# Tuning an antibody against 5-hydroxyisourate hydrolase

The target was bacterial 5-hydroxyisourate hydrolase, an enzyme of uric acid breakdown. The site was a patch of β-strands and neighbouring loops, where hydrophobic side chains lay among charged ones.

Target sequence: MSTSPITTHVLDTSRGRPAEGVPVVLERLEDSGEAVVLGRGETDADGRLRDLLPPEPRPKPGTYRITFDTGAYFAAHGTTGFYPSVAITFHLRAPEEHHHVPLLLNPYGFSTYRGS

Starting antibody Fv: VH: QVQLVESGGGVVRPGRSLRLSCAASGFTLRKYEMNWVRQAPGKGLEWVAYIAFFSTLKYYRDSVKGRFTISRDDSKNTLYLQMNSLRTEDTAVYYCARFGGDEKFGGYGFNYMDVWGLGTTVTVSS VL: DIVMTQSPLSLSVTPGEPASISCRSSQSVLNFDPYSVLDWYLQKPGHSPQLLIYLVSKRASGVPDRFSGSGSGTEYTLKISRVEAEDVGVYYCMQTGRSPYTFGQGTKLEIK

This is the structural model for those sequences.
Amino acid sequence: MSTSPITTHVLDTSRGRPAEGVPVVLERLEDSGEAVVLGRGETDADGRLRDLLPPEPRPKPGTYRITFDTGAYFAAHGTTGFYPSVAITFHLRAPEEHHHVPLLLNPYGFSTYRGS
Amino acid sequence: QVQLVESGGGVVRPGRSLRLSCAASGFTLRKYEMNWVRQAPGKGLEWVAYIAFFSTLKYYRDSVKGRFTISRDDSKNTLYLQMNSLRTEDTAVYYCARFGGDEKFGGYGFNYMDVWGLGTTVTVSS
Amino acid sequence: DIVMTQSPLSLSVTPGEPASISCRSSQSVLNFDPYSVLDWYLQKPGHSPQLLIYLVSKRASGVPDRFSGSGSGTEYTLKISRVEAEDVGVYYCMQTGRSPYTFGQGTKLEIK
């Protein structure tokens, strides 16, 4: 049971492949405007980051931000991209639920959603 | 042997700028998050700024926000602190410090400063 | 901001005797339960700070086992079981669980 309660998956839609080696930082944003770095990592060969947080304790309800260094990813592939980084702010309201926040990425576009 | 060496300190008048450099050797800066910490004469340690292992995520103490910019050039293995609109209360020895990481634990458990530089002195006086 | 309050601020110890330094946070410094991001640093006279203890109780590489850390929540303690002359300096606790990261005021340890 080493699954993080918050996970991500990055797919490079321009290559039809998982995006390996994307640096990721997870923060909790406090009501006062302060930020807390909670976890860090890089996506693996499957484009996943499974150990962003420890499995326990469950994360506090609140506002979270996951930031992807998409610029580093594109630079490593010799590709010019529009996004030096992508930051996704989301609510975590149900700590018992898994929160999967994937990124579908290409050089000039991205999308995200709450997955499962 | 892991080492951090700061440079760029000096004596300047209020309102002027300085740029501090922190050269890393014995490790690859890109893999690490970095901090600046300062110590005013006869005073305790004070955290100044943080930068993630990519350059877009940065934190600053309130008293320096809008005036100081932390940055990194991983191709030169060097951390920077651009200090604008300097004030007398910015007078201090400035250290760069590396957040350590336990390579075995992925993304958590590495918010401690395991390597410190030698320090560079900034004096702001009229 | 999380205020870190050290006690005592100054300590004079006969060599071979134990020493204890406390650090209290104005609120919990937990990043994750049970992971408190509370560290201890030593600044020897004329030197840069050096890491002694991280994650409350883990000794940094090369730190003698006479140094130990403990605590949880808002209360933390650094203990030196037998003070030696080389232990002279200023000890700082620090939290890095919540930006802005903050140090205690420091505790100066001297030899009697």

Binder residues carry H: for the heavy chain or L: for the light chain, and target residues have no prefix. Numbering is sequential along each chain. Nothing here was measured: structures and outcomes alike were computed. Each round was compared with the parent sequence, the best design up to that point.

## Round 1: H:Asn111→Arg

In the H:Asn111→Arg variant, predicted recognition of the target was poorer, so the parent sequence stayed. The asparagine, in CDR-H3, had hydrogen-bonded to target Arg40. The arginine could not be placed reliably, but a longer, positive side chain was probably unwelcome beside another positive charge.

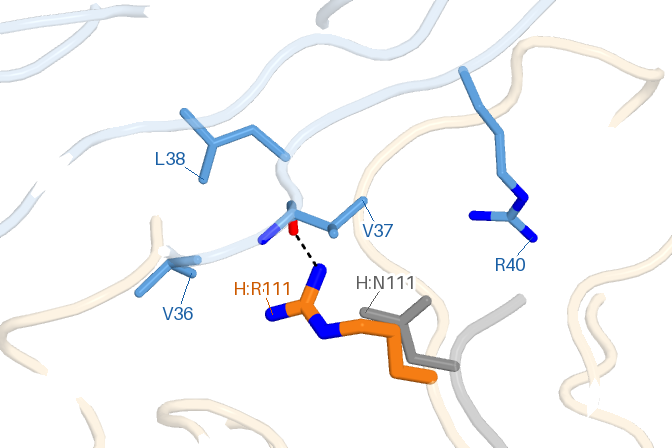
H:Asn111→Arg near target Leu38 and Arg40, with the old side chain gray, the new one orange and target residues blue. In every panel, a dashed line is a polar contact in that particular model; the text follows the consensus of the predictions, so the two can differ.

## Round 2: H:Thr56→Tyr and H:Tyr108→Val

Against the parent sequence, H:Thr56→Tyr with H:Tyr108→Val gave far weaker predicted binding, and both were dropped. H:Thr56 in CDR-H2 had rested against target Ser85, and H:Tyr108 in CDR-H3 against Leu53 and Pro54. Neither replacement had a trustworthy modelled position. Crowding at the first site or lost coverage at the second could have been responsible.

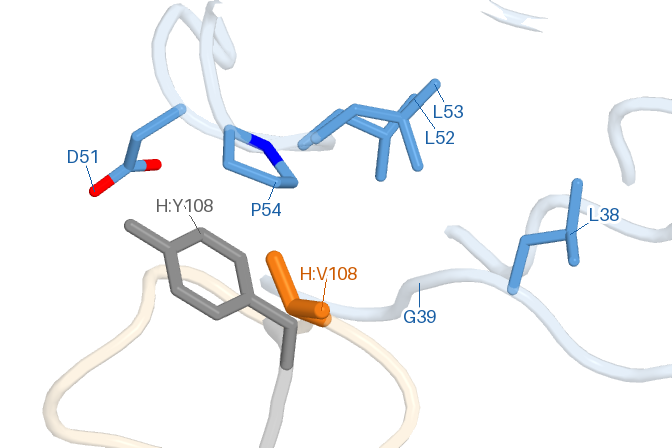
H:Tyr108→Val beside target Leu52, Leu53 and Pro54.

## Round 3: H:Tyr50→His and H:Phe110→Ser

With H:Tyr50→His and H:Phe110→Ser on the binder, computed binding was sharply down, and neither was kept. H:Tyr50 in CDR-H2 had only grazed target Val37 and Arg40, as H:Phe110 in CDR-H3 had grazed Arg40. Such light contacts did not explain the loss, and the new arrangement was uncertain. One or both rings may have supported the antibody's own loops.

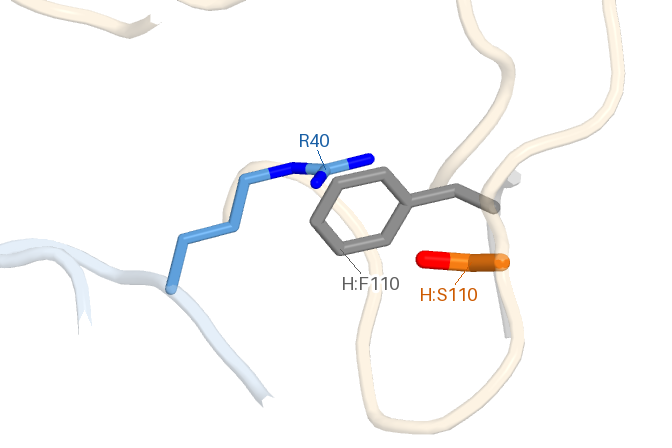
H:Phe110→Ser near target Arg40.

## Round 4: L:Ser99→Thr

The prediction was that L:Ser99→Thr, if made, would improve binding, and it entered the parent sequence. This CDR-L3 position kept its backbone-to-backbone hydrogen bond with target Ala35, while threonine added a side-chain bond to the same residue's backbone. Its branched shape may have held the hydroxyl in a useful orientation.

Elsewhere, H:Tyr59 gained a hydrogen bond to target Arg65 but lost its packing against Val37, and L:Phe32 slipped off Pro54.

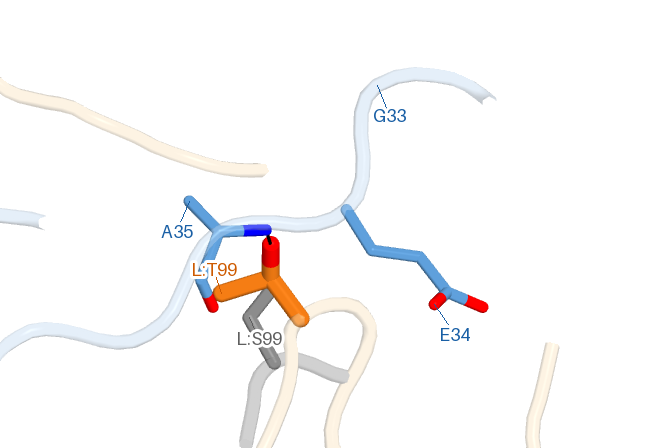
L:Ser99→Thr alongside target Gly33, Glu34 and Ala35.

## Round 5: L:Gly97→Tyr

This round examined L:Gly97→Tyr. Modelled binding was enhanced, and the mutation was carried forward. The CDR-L3 glycine had scarcely reached target Ala35 and Val36. Tyrosine lay against Val36 and hydrogen-bonded to Arg28, apparently filling unused space with a ring for the hydrophobic neighbour and a hydroxyl for the polar one. H:Tyr108 also picked up target Leu52, and L:Phe32 regained Pro54.

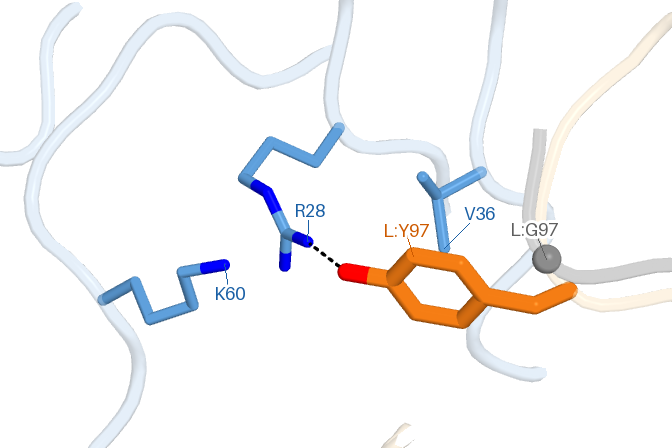
L:Gly97→Tyr with target Arg28, Val36 and Lys60.

## Round 6: H:Phe54→Ile and L:Asn31→Leu

For the binder carrying H:Phe54→Ile and L:Asn31→Leu, predicted association was strongly favored over the parent sequence, and both were adopted. In CDR-H2, isoleucine retained the phenylalanine's contacts with target Pro23, Val24, Val25, Thr67 and Asp69, and added Phe68. In CDR-L1, asparagine had brushed Leu38, while leucine lightly skimmed Val36, Val37 and Leu38. A backbone hydrogen bond also appeared between H:Gly109 and target Leu38.

The smaller isoleucine may have seated better, and leucine may have suited its greasy surroundings, but neither mutation was tested alone.

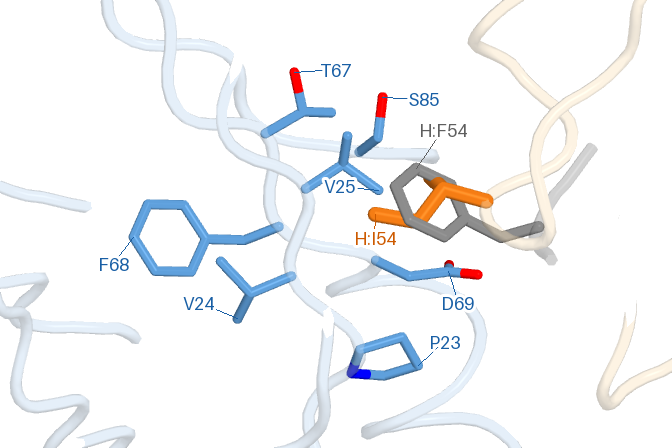
H:Phe54→Ile among target Pro23, Val25, Thr67, Phe68 and Asp69.

## Round 7: H:Leu57→Tyr and L:Arg98→Ser

In the variant with H:Leu57→Tyr and L:Arg98→Ser, computed recognition was much poorer, and the parent sequence stood. H:Leu57 in CDR-H2 had packed against target Val25 and Glu27, whereas tyrosine contacted and hydrogen-bonded to Arg65 and Thr67. In CDR-L3, serine made only glancing contacts where arginine had leaned on Glu30, Glu34 and Val36. The side-chain bond from L:Thr99 to Ala35 also disappeared. The new bonds apparently could not offset these losses, though each mutation's share was unclear.

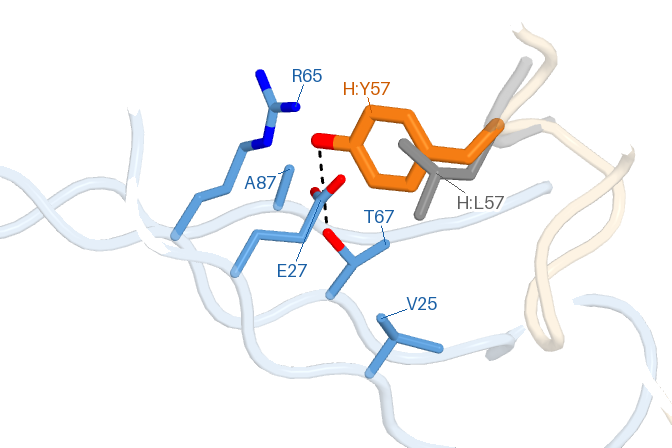
H:Leu57→Tyr with target Val25, Glu27, Arg65 and Thr67.

## Round 8: H:Thr56→Leu and H:Tyr108→Val

Compared with the parent sequence, H:Thr56→Leu plus H:Tyr108→Val was predicted to bind more weakly and was set aside. Leucine traded the threonine's hydrogen bond and packing with target Ser85 for contact with Pro84. Valine reached only Leu53, where tyrosine had spanned Leu52 to Pro54.

Other contacts shifted too: H:Gly107 gained a backbone bond to Asp51, while H:Gly109 lost its bond to Leu38. Both variants containing H:Val108 fared poorly, suggesting a need for a larger side chain, but both also changed H:Thr56.

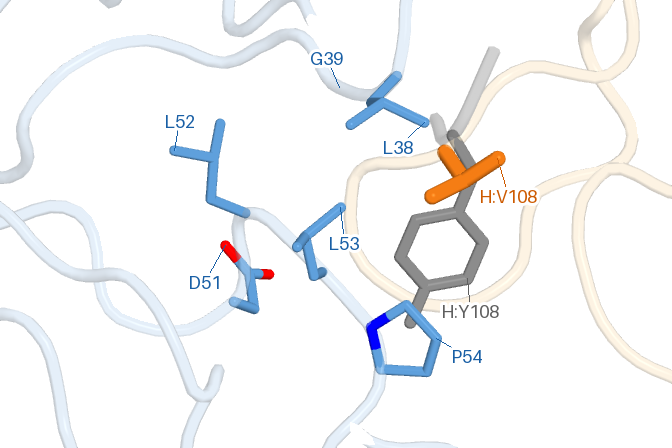
H:Tyr108→Val near target Leu38 and the Asp51–Pro54 stretch.

## Round 9: H:Leu57→Lys and H:Gly107→Asn

Putting H:Leu57→Lys and H:Gly107→Asn on the binder brought modelled binding down, so neither stayed. Lysine formed a salt bridge with target Glu27, but left Val25 and approached the positive Arg65. In CDR-H3, asparagine preserved the glycine's backbone bond with Arg40 and added hydrogen bonds to that backbone and to Asp51. Polar groups must shed water to pair up, so these additions may not have repaid the lost hydrophobic contact.

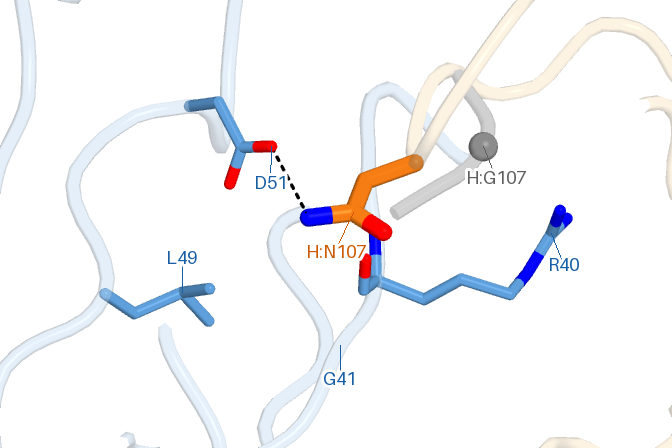
H:Gly107→Asn beside target Arg40, Gly41 and Asp51.

## Round 10: L:Arg98→Gln

If L:Arg98→Gln were made, binding would be expected to stay about the same, and the parent sequence kept its arginine. Glutamine lost contact with target Glu30 but still lay along Glu34 and Val36. Despite the acidic neighbours, packing seemed to matter more here than positive charge.

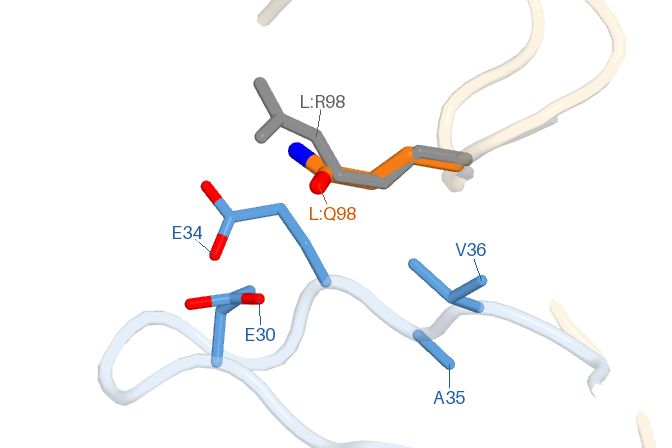
L:Arg98→Gln with target Glu30, Glu34 and Val36.

## Round 11: H:Leu57→Glu

Here the mutation was H:Leu57→Glu. It diminished predicted binding and was discarded. Glutamate made a salt bridge with target Arg65 and touched Thr67, but gave up Val25 and sat near the negative Glu27. This mirrored the lysine: between Glu27 and Arg65, either charge probably met repulsion along with attraction.

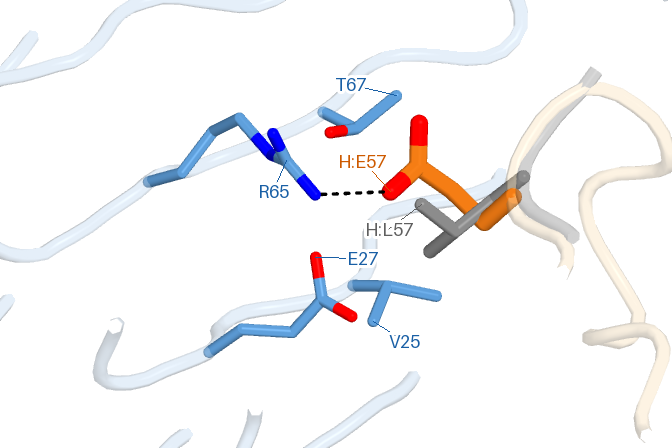
H:Leu57→Glu among target Val25, Glu27, Arg65 and Thr67.

## Round 12: L:Thr99→Tyr

For the binder carrying L:Thr99→Tyr, computed association was heavily disfavored, so threonine remained. Tyrosine packed against target Glu34 and Ala35 and bonded to the Gly33 backbone, but the hydrogen bonds to Ala35 were gone. The bulky ring probably prevented the close approach that backbone pairing requires.

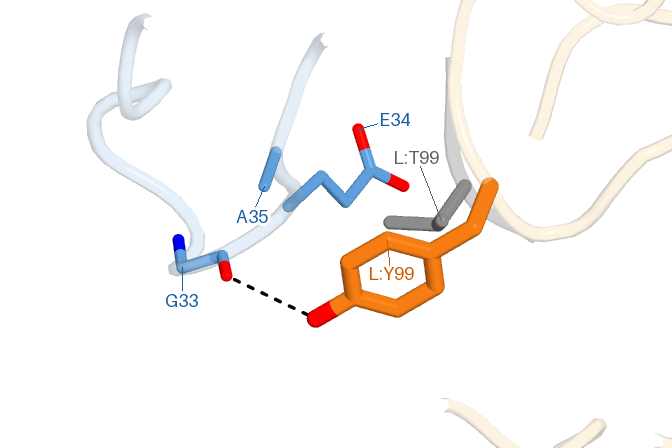
L:Thr99→Tyr next to target Gly33, Glu34 and Ala35.

## Round 13: H:Leu57→His

In the H:Leu57→His variant, recognition was predicted to be poorer, and leucine was retained. Histidine touched and hydrogen-bonded to target Glu27 but no longer covered Val25, while H:Thr56 lost its packing against Ser85. Like tyrosine, lysine and glutamate, it gained a polar interaction and surrendered Val25, suggesting that the hydrophobic contact was worth more.

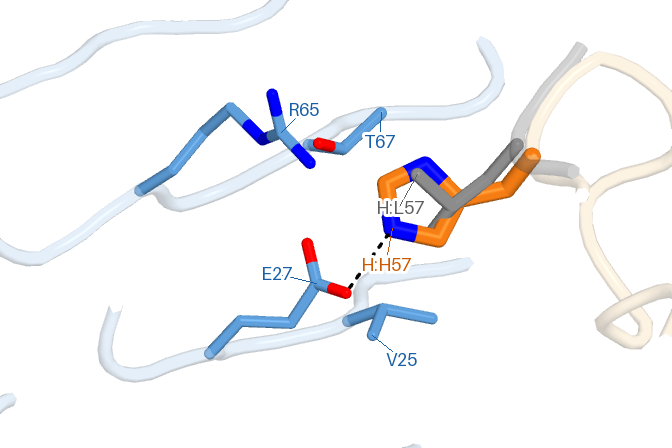
H:Leu57→His near target Val25, Glu27 and Arg65.

## Round 14: H:Tyr108→Arg and L:Thr99→Val

Relative to the parent sequence, H:Tyr108→Arg with L:Thr99→Val gave weaker modelled binding and was not adopted. Arginine still reached target Leu53 and Pro54, but not Leu52. Valine, shaped like threonine without the hydroxyl, packed against Ala35 and kept the backbone pairing while losing the side-chain bond. Either loss could have contributed.

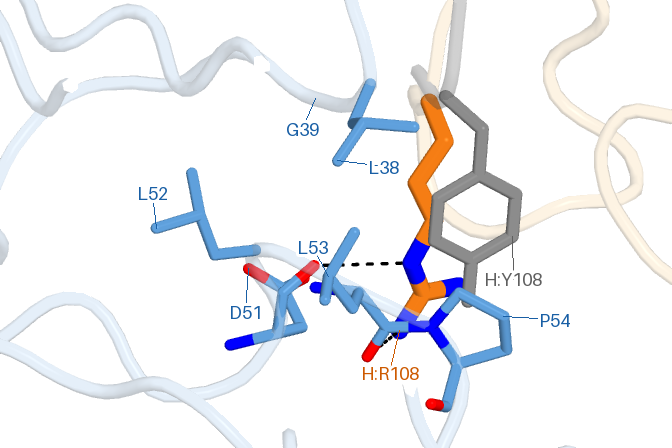
H:Tyr108→Arg beside target Leu52, Leu53 and Pro54.

## The best design

The best design emerged in round 6, carrying H:Phe54→Ile, L:Asn31→Leu, L:Gly97→Tyr and L:Ser99→Thr. Its predicted binding was far better than that of the starting antibody, and its interface was modelled with confidence.

Final sequence: VH: QVQLVESGGGVVRPGRSLRLSCAASGFTLRKYEMNWVRQAPGKGLEWVAYIAFISTLKYYRDSVKGRFTISRDDSKNTLYLQMNSLRTEDTAVYYCARFGGDEKFGGYGFNYMDVWGLGTTVTVSS VL: DIVMTQSPLSLSVTPGEPASISCRSSQSVLLFDPYSVLDWYLQKPGHSPQLLIYLVSKRASGVPDRFSGSGSGTEYTLKISRVEAEDVGVYYCMQTYRTPYTFGQGTKLEIK

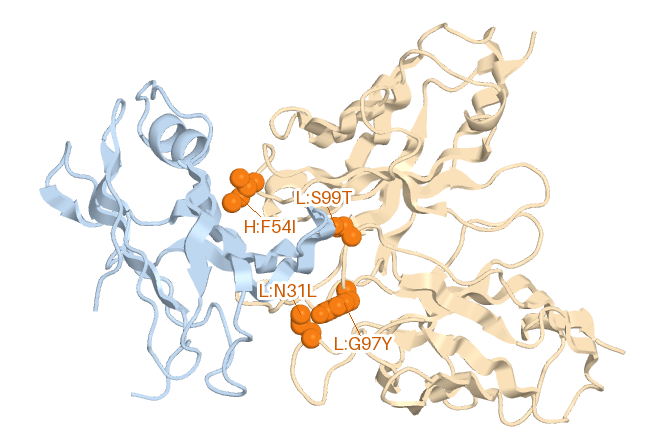
The final complex, with the target pale blue, the binder pale orange and side chains that differ from the start as orange spheres.

## What this target wants from a binder

The predictions favored close pairing with the target's backbone: L:Thr99 with Ala35, H:Gly109 with Leu38 and H:Gly107 with Arg40. In CDR-L3, they preferred a small, branched hydroxyl residue at L:99 and a tyrosine at L:97 reaching Val36 and Arg28, while L:98 accepted either arginine or glutamine.

They also favored an aliphatic side chain at H:57, against target Val25. Isoleucine at H:54 and leucine at L:31 were supported as a pair, and the case for H:Thr56 on Ser85 and a broad aromatic at H:108 over Leu52–Pro54 likewise came from double mutants. Around this packing, H:Glu33 and H:Asn111 engaged target Arg40, H:Arg30 paired with Glu42, and H:Tyr59 bridged Glu27 and Arg65.

The predictions argued against arginine at H:111, charged or polar residues at H:57, bulk at L:99, and replacing H:Tyr50 and H:Phe110 together with smaller polar residues. New polar contacts were not favored when they came at the expense of hydrophobic packing or backbone pairing.